The binder covered a mostly helical surface of thiazole synthase from Gracilaria tenuistipitata var. liui, where a strip of hydrophobic side chains ran between charged residues. It was a 94-residue minibinder that met this surface with its second and third helices. The structures and binding effects described here were all computed, not measured.

Target sequence: MSFNLISSYLHLTKPLIIDNKSFPSRLMLGTGKYRSLRNASISIRNSSASIVTVAIRRAYNNKLKGKSSLLDGLDWKKLWILPNTAGCETVEEAIRIAILGREMARRLGQVDNNFVKLEVIADSEYLFPDPYGTLKAAEYLVSNNFTVLPYINPDPVLAKQLEEIGCSAIMPLGSPIGSGQGLQNLLNLQIIINNAKVPIIIDAGIGTASEASQAMEMGASGVLLNTAVAKATNPEYMAEAMKLGVISGRIAYLSGRISKQDKAIASSPSEGIFIK

Starting binder: MSFEELLREAVRIALETVRENPGASLADIVDLAYDEVLPLIAGASKDEKTEHFFAMFDVIYKLHNKREASGGDGDDDDDDEADAEAIFERYLRR

Predicted structure:
């Protein structure tokens, strides 16, 4: 029943367009940290996500060992794989993993999928993305016909530079990976969103549906989540809640909210009231 | 080894890996060449390592894509060596 909600709202929300590819859902899901493959599969279905991220190094290693993986249990006729270079600490490693991810997407039957979520991590202690390494890897990958979605700290200058070299979307983090602290640095996120001519996907740190709605209300094109769903007490319920939050936030954004005010505006008609 | 010597080795490894693995996917060729180049350049600076790998990737891309476009009828070894040398010269001047 709930699977029809995305299509029923598409007239209002409009699809997400990245590099001329159309996606009904503005919610993306990661695949890590689920208790079981079944929980992940049901949660992804309940979310109505069009795009699912996959950590390519882990997925490739499981395939070589003949182990069951989430890749085997998902319907890749309906889902678009977004390979990610998670765990890469060097530019060349990220490029190698991106190439492997594109091959994996093609083996799943997605021969036109050149998408990559680019992560280059500068600091193994805090896991912050490397801005220089990210720029250098992104430039190489764009020049080699990848559709690049770089993961960055919310730095408006870096976001503009990545757009200028040809990245097809930008993925600024909302708060540190796995933190669940919601959207931090709202000013920088808003500047990135306002200045962008490519989709902005808020990545990481969203802990609950109201925060997904907040990101969409700021004008983000979509959100990417993993831990908030995978580690929820009821991942399937949280996946449904995130779907609804993204739809609600997108529609609210398009409606144009009223100006904020310090005082209430009287809603009672003054006609027939003898106010003094 | 000097930057130029390492660069030439990275290009040589890329060329040989493509030649020795007809029918292999781009990803498999990259994986094999990467594993061979990585220990060779372990002592280079971070920026130099990246340049060596970019040259390696470019050689593999150029030759693999040419082979795929020709349907595997690319046994022109002189043409492949010219392509690899052109890439080597490009990265040497950067």
């Amino acid at each position: 029943m709930s699977f029809n909600l995305i299509s029923s709202y598409l007239h209002l929300t409009k699809p997400l367009i990245i590099d001329n590819k159309s996606f009904p859902s503005r919610l993306m899901l990661g695949t890590g940290k689920y208790r079981s493959l079944r929980n992940a599969s049901i949660s992804i279905r309940n979310s109505s996500a069009s795009i699912v991220t996959v950590a390519i190094r882990r997925a490739y290693n499981n395939k070589l060992k003949g182990k069951s993986s989430l890749l085997d249990g998902l319907d890749w006729k309906k889902l678009w794989i977004l390979p990610n270079t998670a765990g890469c600490e060097t530019v060349e490693e990220a490029i190698r993993i991106a190439i492997l991810g594109r091959e994996m997407a093609r083996r799943l039957g997605q021969v036109d999928n050149n998408f990559v979520k680019l992560e280059v991590i500068a600091d193994s202690e805090y896991l912050f993305p490397d801005p220089y390494g990210t720029l250098k890897a992104a430039e190489y990958l764009v020049s080699n016909n990848f559709t690049v979605l770089p993961y960055i700290n919310p730095d408006p200058v870096l976001a503009k530079q990545l757009e200028e070299i040809g990245c097809s979307a930008i993925m600024p983090l909302g708060s540190p990976i796995g933190s669940g602290q919601g959207l931090q640095n709202l000013l920088n996120l808003q500047i990135i969103i306002n200045n962008a001519k490519v989709p902005i996907i808020i990545d990481a740190g969203i802990g609950t549906a109201s925060e997904a709605s907040q990101a969409m209300e700021m004008g983000a094109s979509g959100v990417l989540l993993n831990t908030a769903v995978a580690k929820a007490t009821n991942p399937e319920y949280m996946a449904e809640a995130m779907k609804l939050g993204v739809i609600s936030g997108r529609i609210a954004y398009l409606s144009g909210r009223i100006s904020k005010q310090d005082k209430a505006i009287a809603s009672s008609p003054s006609e027939g009231i003898f106010i003094k | 080894m000097s930057f130029e010597e390492l660069l030439r080795e990275a290009v040589r490894i890329a060329l040989e890996t493509v030649r020795e693995n007809p029918g292999a996917s781009l990803a498999d060729i990259v994986d094999l060449a990467y594993d061979e180049v990585l220990p060779l350049i372990a002592g280079a600076s971070k920026d130099e390592k990246t340049e060596h790998f970019f040259a390696m990737f470019d050689v593999i891309y150029k030759l693999h894509n040419k082979r795929e476009a020709s349907g595997g009828d690319g046994d022109d070894d002189d043409d492949d060596e010219a392509d690899a040398e052109a890439i080597f010269e490009r990265y040497l001047r950067r």

In the starting model, the binder's helix 2 lay against target Arg96, Ile99 and Leu100, while helix 3 covered target Val91, Glu92, Ile95, Lys136 and Tyr140. Edits always refer to the binder, and each mutant was made from the best design so far.

## Mutant 1: position 53

In terms of predicted binding, p.Phe53Leu was a large step backward from the starting design, and was dropped. Phe53, on helix 3, had rested against target Glu92. With leucine, the binder could not be placed reliably, suggesting that a smaller aliphatic group was a poor substitute for the flat ring.

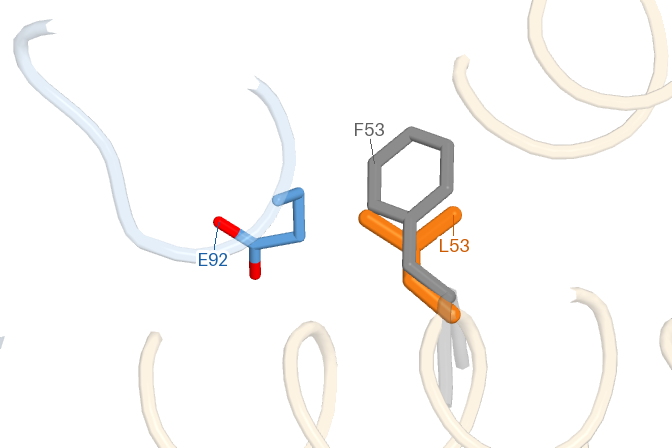
The p.Phe53Leu edit beside target Glu92, with the old side chain in gray, the new one in orange and target residues in blue. Each close-up shows one of several predicted models, with close polar atoms joined by dashes; the description keeps to bonds found in a majority of the models.

## Mutant 2: position 53

The takeaway for p.Phe53His was that predicted binding deteriorated sharply, so phenylalanine stayed. Histidine offered target Glu92 a smaller, more polar ring, but no convincing complex emerged. Together with leucine, this suggested that neither hydrophobicity nor aromaticity alone was enough.

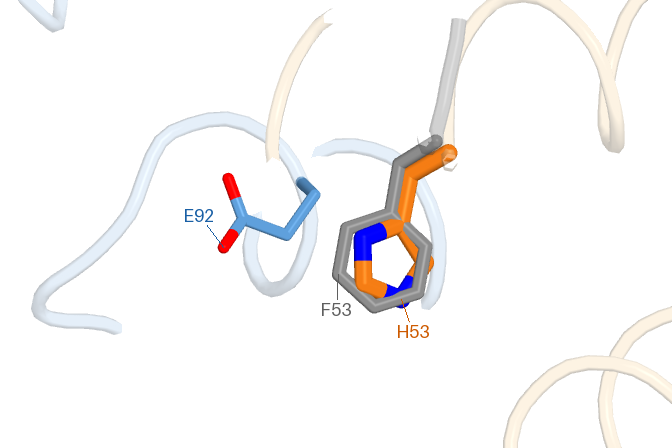
The p.Phe53His edit beside target Glu92.

## Mutant 3: position 50

With p.Thr50Pro, the binder ranked far below the starting design in predicted binding, and threonine was retained. Thr50, early in helix 3, had contacted target Val91 and Lys136 and hydrogen-bonded to Glu92. The mutant's placement was uncertain. Proline lacks a backbone amide hydrogen and may have distorted the helix.

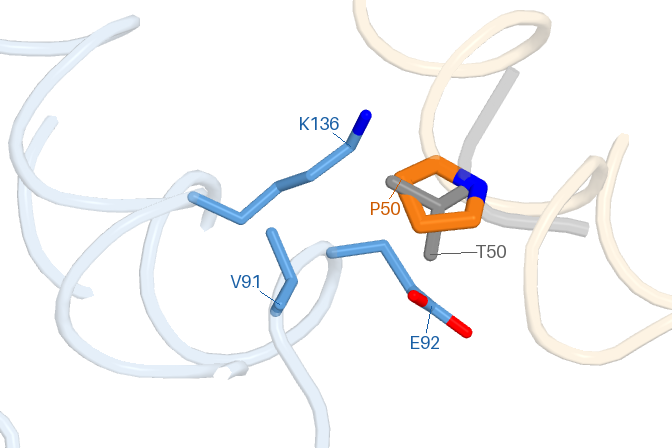
The p.Thr50Pro edit with target Val91, Glu92 and Lys136.

## Mutant 4: position 61

The p.Tyr61Leu edit was flagged for a possible affinity gain, being predicted to bind better than the starting design. Tyr61, on helix 3, had contacted target Ile99 and Asn144 and hydrogen-bonded to Arg102. Leucine only grazed target Tyr140 and Asn144, and binder Ala27 also lost touch with target Glu103.

These losses did not explain the gain, though a smaller side chain may have let the helix settle more comfortably. This became the best design so far, and Leu61 was carried forward.

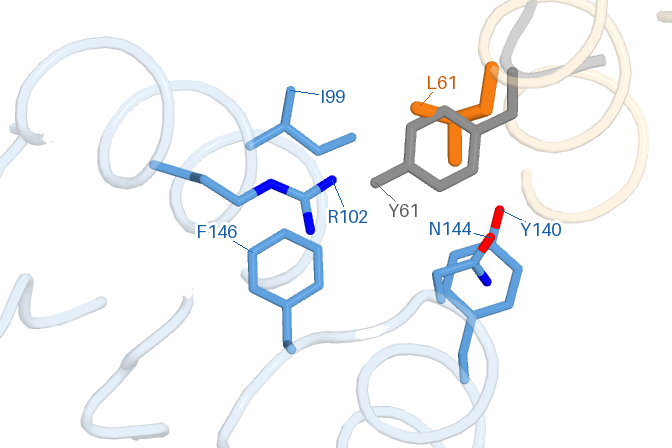
The p.Tyr61Leu edit with target Ile99, Arg102, Tyr140, Asn144 and Phe146.

## Mutant 5: positions 31, 50 and 55

As long as it carried p.Asp31Glu/p.Thr50Ile/p.Ala55Gly, the binder was expected to badly underperform the best design so far, and the set was discarded. On helix 2, Asp31 had formed a salt bridge with target Arg96, whereas Glu31 paired with target Lys63 and Arg107. Ile50 left the Val91 region for target Asn61, and position 55 had no lasting contact before or after. The binder had evidently moved, but no single edit could be blamed.

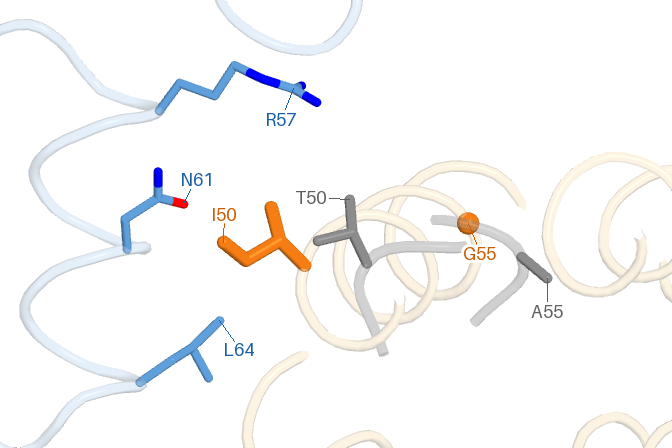
The p.Thr50Ile/p.Ala55Gly edits with target Arg57, Asn61 and Leu64, the old binder laid onto the new pose.

## Mutant 6: positions 30, 50 and 57

For p.Val30Asn/p.Thr50Pro/p.Phe57Asn, the computed result was a large regression from the best design so far, and none was kept. Val30, on helix 2, had covered target Arg96 and Ile99, but asparagine only brushed Arg96. Phe57, on helix 3, had spanned target Glu92, Ile95, Arg96, Ile99 and Tyr140, while Asn57 retained only Tyr140. Pro50 still met target Val91 and Lys136, without the hydrogen bond to Glu92. Stripping nonpolar cover from the target's isoleucines probably contributed.

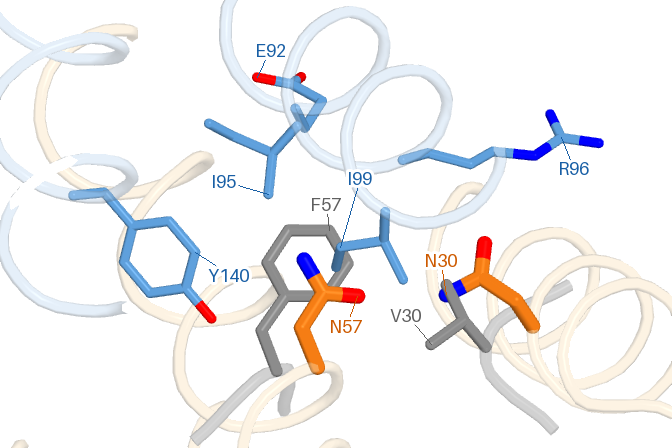
The p.Val30Asn/p.Phe57Asn edits with target Glu92, Ile95, Arg96, Ile99 and Tyr140.

## Mutant 7: positions 26, 50 and 61

In binding terms, p.Leu26Asn/p.Thr50Trp/p.Leu61Trp was a major predicted setback from the best design so far, and was set aside. No dependable pose was found. Leu26, on helix 2, had shielded target Ile99, a job that suits asparagine poorly. The tryptophans may also have crowded the space beside target Val91 and Tyr140.

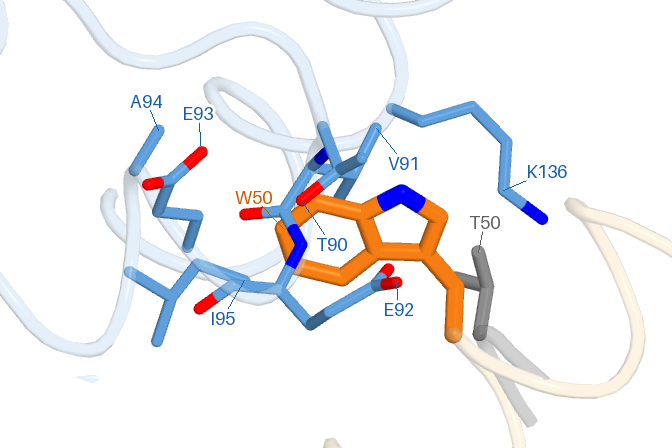
The p.Thr50Trp edit laid onto the earlier design's pose, with target Thr90 through Ile95 and Lys136.

## Mutant 8: position 51

The message from p.Glu51Trp was that predicted binding held about steady, so the edit was not adopted. Glu51, on helix 3, had formed a salt bridge with target Lys136 at the start, but by now only skimmed it. Tryptophan found no regular partner, suggesting that this position contributed little.

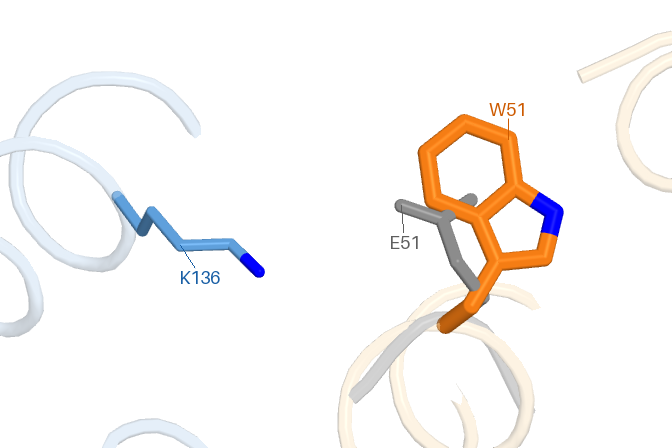
The p.Glu51Trp edit beside target Lys136.

## Mutant 9: positions 53, 54 and 58

With p.Phe53Trp/p.Phe54Tyr/p.Asp58Glu, modelled binding ranked far below the best design so far, which stood. The complex could not be modelled with confidence. Along helix 3, Phe53 had met target Glu92, Phe54 had nestled among target Val91, Ile95, Lys136 and Tyr140, and Asp58 had hydrogen-bonded to that tyrosine. Each edit preserved the general chemistry but added size, perhaps too much for a close-fitting surface.

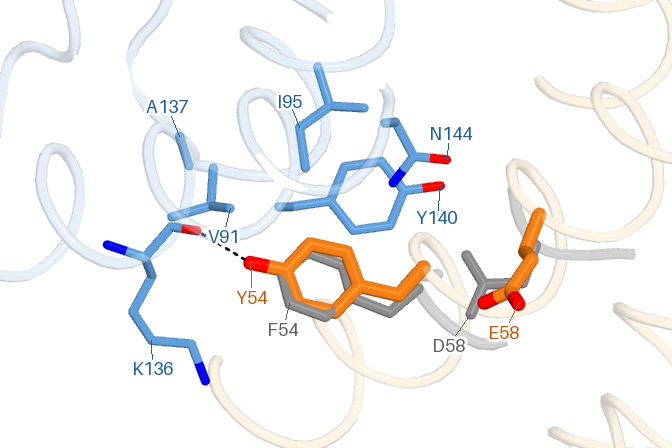
The p.Phe54Tyr/p.Asp58Glu edits with target Val91, Ile95, Lys136, Ala137, Tyr140 and Asn144.

## Mutant 10: positions 26, 30 and 54

The p.Leu26Val/p.Val30Ala/p.Phe54His set raised a flag for a large predicted affinity loss, and went no further. The binder had no clear placement. Leu26 and Val30, which had both touched target Ile99, were shortened, and a polar ring replaced the phenylalanine beside target Val91 and Ile95. Hydrophobic contact was plausibly weakened on both helices at once.

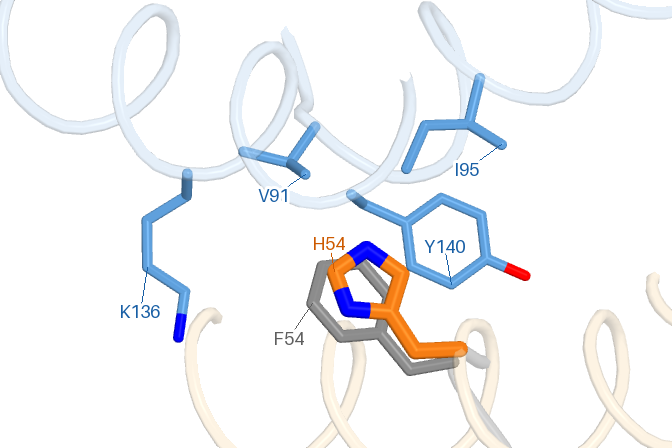
The p.Phe54His edit laid onto the earlier design's pose, with target Val91, Ile95, Lys136 and Tyr140.

## Mutant 11: positions 26, 31 and 47

Carrying p.Leu26Phe/p.Asp31Ser/p.Asp47Glu, the binder was expected to fall far short of the best design so far, and the edits were dropped. No trustworthy arrangement emerged. Serine removed the charge that had paired with target Arg96, and phenylalanine added bulk beside target Ile99. Either could have mattered, as could lengthening Asp47, although that helix 3 residue had only grazed target Tyr132.

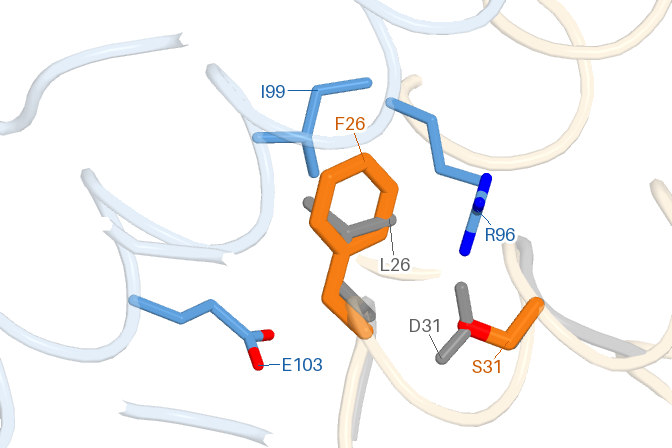
The p.Leu26Phe/p.Asp31Ser edits with target Arg96, Ile99 and Glu103.

## Mutant 12: positions 34, 47 and 51

For p.Tyr34Ile/p.Asp47Ser/p.Glu51Asp, the prediction was a steep regression from the best design so far, which was retained. The binding mode was left unresolved. Tyr34, on helix 2, had lain across target Glu92 and Arg96, whereas Asp47 and Glu51 had only brushed target Tyr132 and Lys136. Losing the ring was therefore a reasonable suspect, though it was not tested alone.

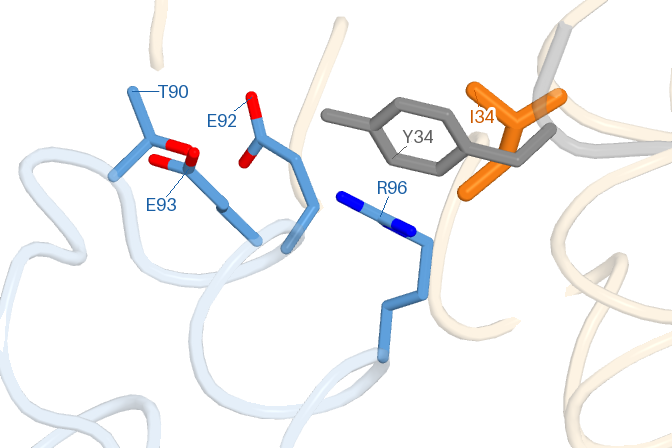
The p.Tyr34Ile edit laid onto the earlier design's pose, with target Thr90, Glu92, Glu93 and Arg96.

## Mutant 13: positions 25, 34 and 51

As for p.Ser25Thr/p.Tyr34Phe/p.Glu51Asp, predicted binding took a long step back from the best design so far, and the set was rejected. Again there was no reliable pose, although the ring at 34 remained and Ser25, in a loop, had hardly reached target Arg107. The tyrosine hydroxyl may have suited the charged surroundings of target Glu92 and Arg96. However, this mutant shared p.Glu51Asp with the previous one, so the cause stayed open.

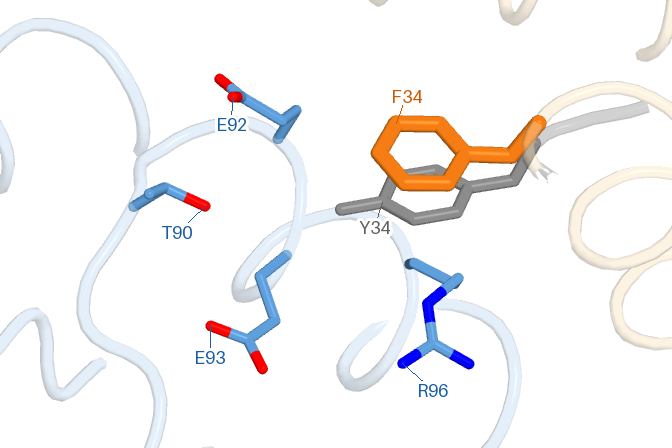
The p.Tyr34Phe edit laid onto the earlier design's pose, with target Thr90, Glu92, Glu93 and Arg96.

## Mutant 14: positions 25, 53 and 61

The upshot of p.Ser25Phe/p.Phe53Arg/p.Leu61Thr was that computed binding deteriorated severely, and nothing was carried forward. Arginine might in principle have paired with target Glu92, but no credible complex formed. This fitted the earlier sensitivity of Phe53, although the edits near target Arg107, Tyr140 and Asn144 could also have contributed.

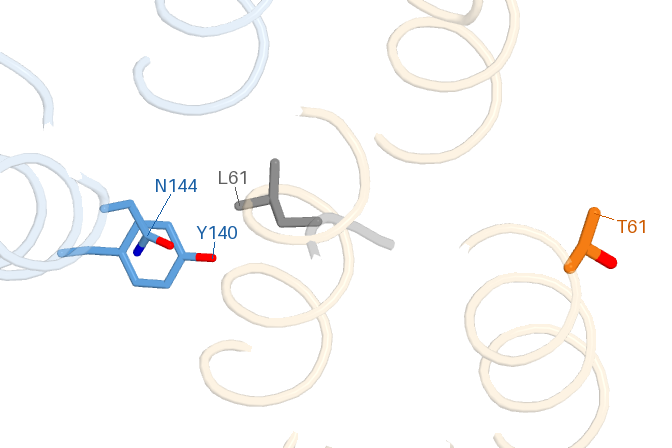
The p.Leu61Thr edit laid onto the earlier design's pose, with target Tyr140 and Asn144.

## Mutant 15: positions 35, 50 and 55

With p.Asp35Ala/p.Thr50Ile/p.Ala55Gly, the binder ranked above the best design so far in predicted binding, and all three edits were carried forward. Ile50 stayed against target Val91, giving up threonine's contact with Lys136 and its hydrogen bond to Glu92. Neither position 35, on helix 2, nor position 55 held a lasting target contact before or after.

Isoleucine is a natural partner for valine, but could not be given the credit alone. The same edits at 50 and 55 had appeared in mutant 5, so their effect apparently depended on the accompanying change.

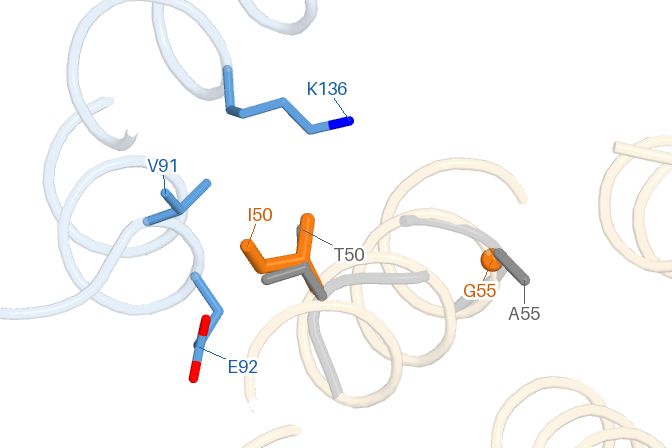
The p.Thr50Ile/p.Ala55Gly edits with target Val91, Glu92 and Lys136.

## Mutant 16: position 28

The flag on p.Asp28Lys was a possible affinity loss, with predicted binding worse than the best design so far, so aspartate stayed. Neither side chain at this helix 2 position held on to the target, leaving the contacts uninformative. A positive charge may have been unwelcome in the general vicinity of target Arg96.

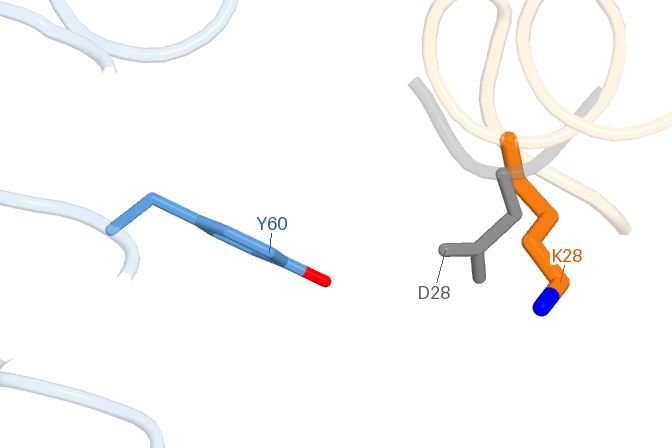
The p.Asp28Lys edit with target Tyr60.

## Mutant 17: positions 31, 49 and 65

With p.Asp31Glu/p.Lys49Arg/p.Asn65Lys included, the binder was expected to track the best design so far closely, and the edits were not adopted. Glu31 preserved the salt bridge to target Arg96. On helix 3, Arg49 grazed target Glu92 just as lysine had, and position 65 remained without a steady partner. Glutamate at 31 was thus tolerated here, despite its presence in mutant 5.

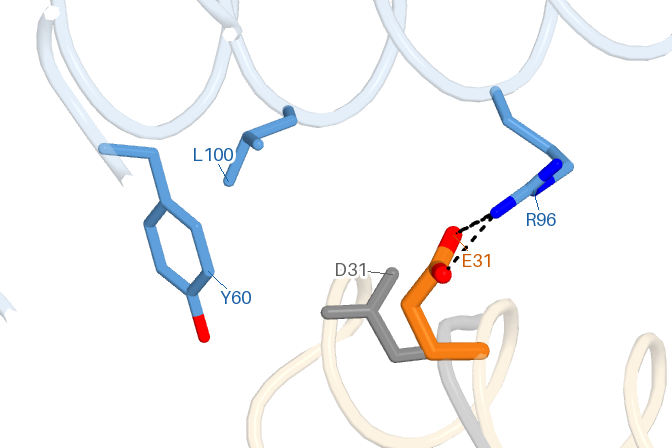
The p.Asp31Glu edit with target Tyr60, Arg96 and Leu100.

## What the target wants

The best design overall was mutant 15, which carried p.Asp35Ala/p.Thr50Ile/p.Ala55Gly/p.Tyr61Leu. It was predicted to bind far better than the starting design, with a confidently modelled interface.

Final binder: MSFEELLREAVRIALETVRENPGASLADIVDLAYAEVLPLIAGASKDEKIEHFFGMFDVILKLHNKREASGGDGDDDDDDEADAEAIFERYLRR

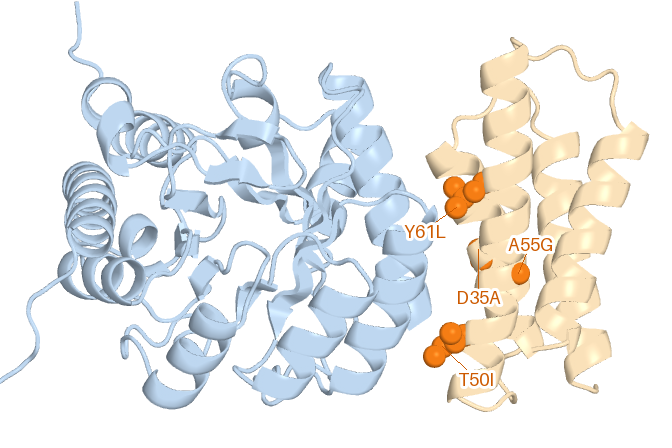
The whole final complex, with the target in pale blue, the binder in pale orange and side chains that differ from the start as orange spheres.

The predictions favored nonpolar cover over the target's hydrophobic strip. In the final model, binder Ile50 and Phe54 met target Val91, Phe54 and Phe57 covered Ile95 and Tyr140, and Leu26, Phe57 and Leu61 surrounded Ile99. Binder Phe53, Tyr34 and Val30 lay against the target's Glu92 and Arg96 region. Single edits gave the firmest guidance, favoring phenylalanine at 53 and leucine over tyrosine at 61. Most other preferences were inferred from grouped edits.

Around that core, the models favored an acidic side chain at binder position 31 for target Arg96. They also placed hydrogen bonds from binder Asp58 to target Tyr140 and from Asp47 to Tyr132, and a salt bridge from binder Lys46 to target Asp130. Binder positions 49 and 65 tolerated the changes tried, and 51 accepted tryptophan.

The predictions argued against replacing Phe53, putting proline at 50 or lysine at 28, and combining edits that shrank, enlarged or made polar the residues of the core. They favored a close hydrophobic fit, even where that meant giving up a hydrogen bond.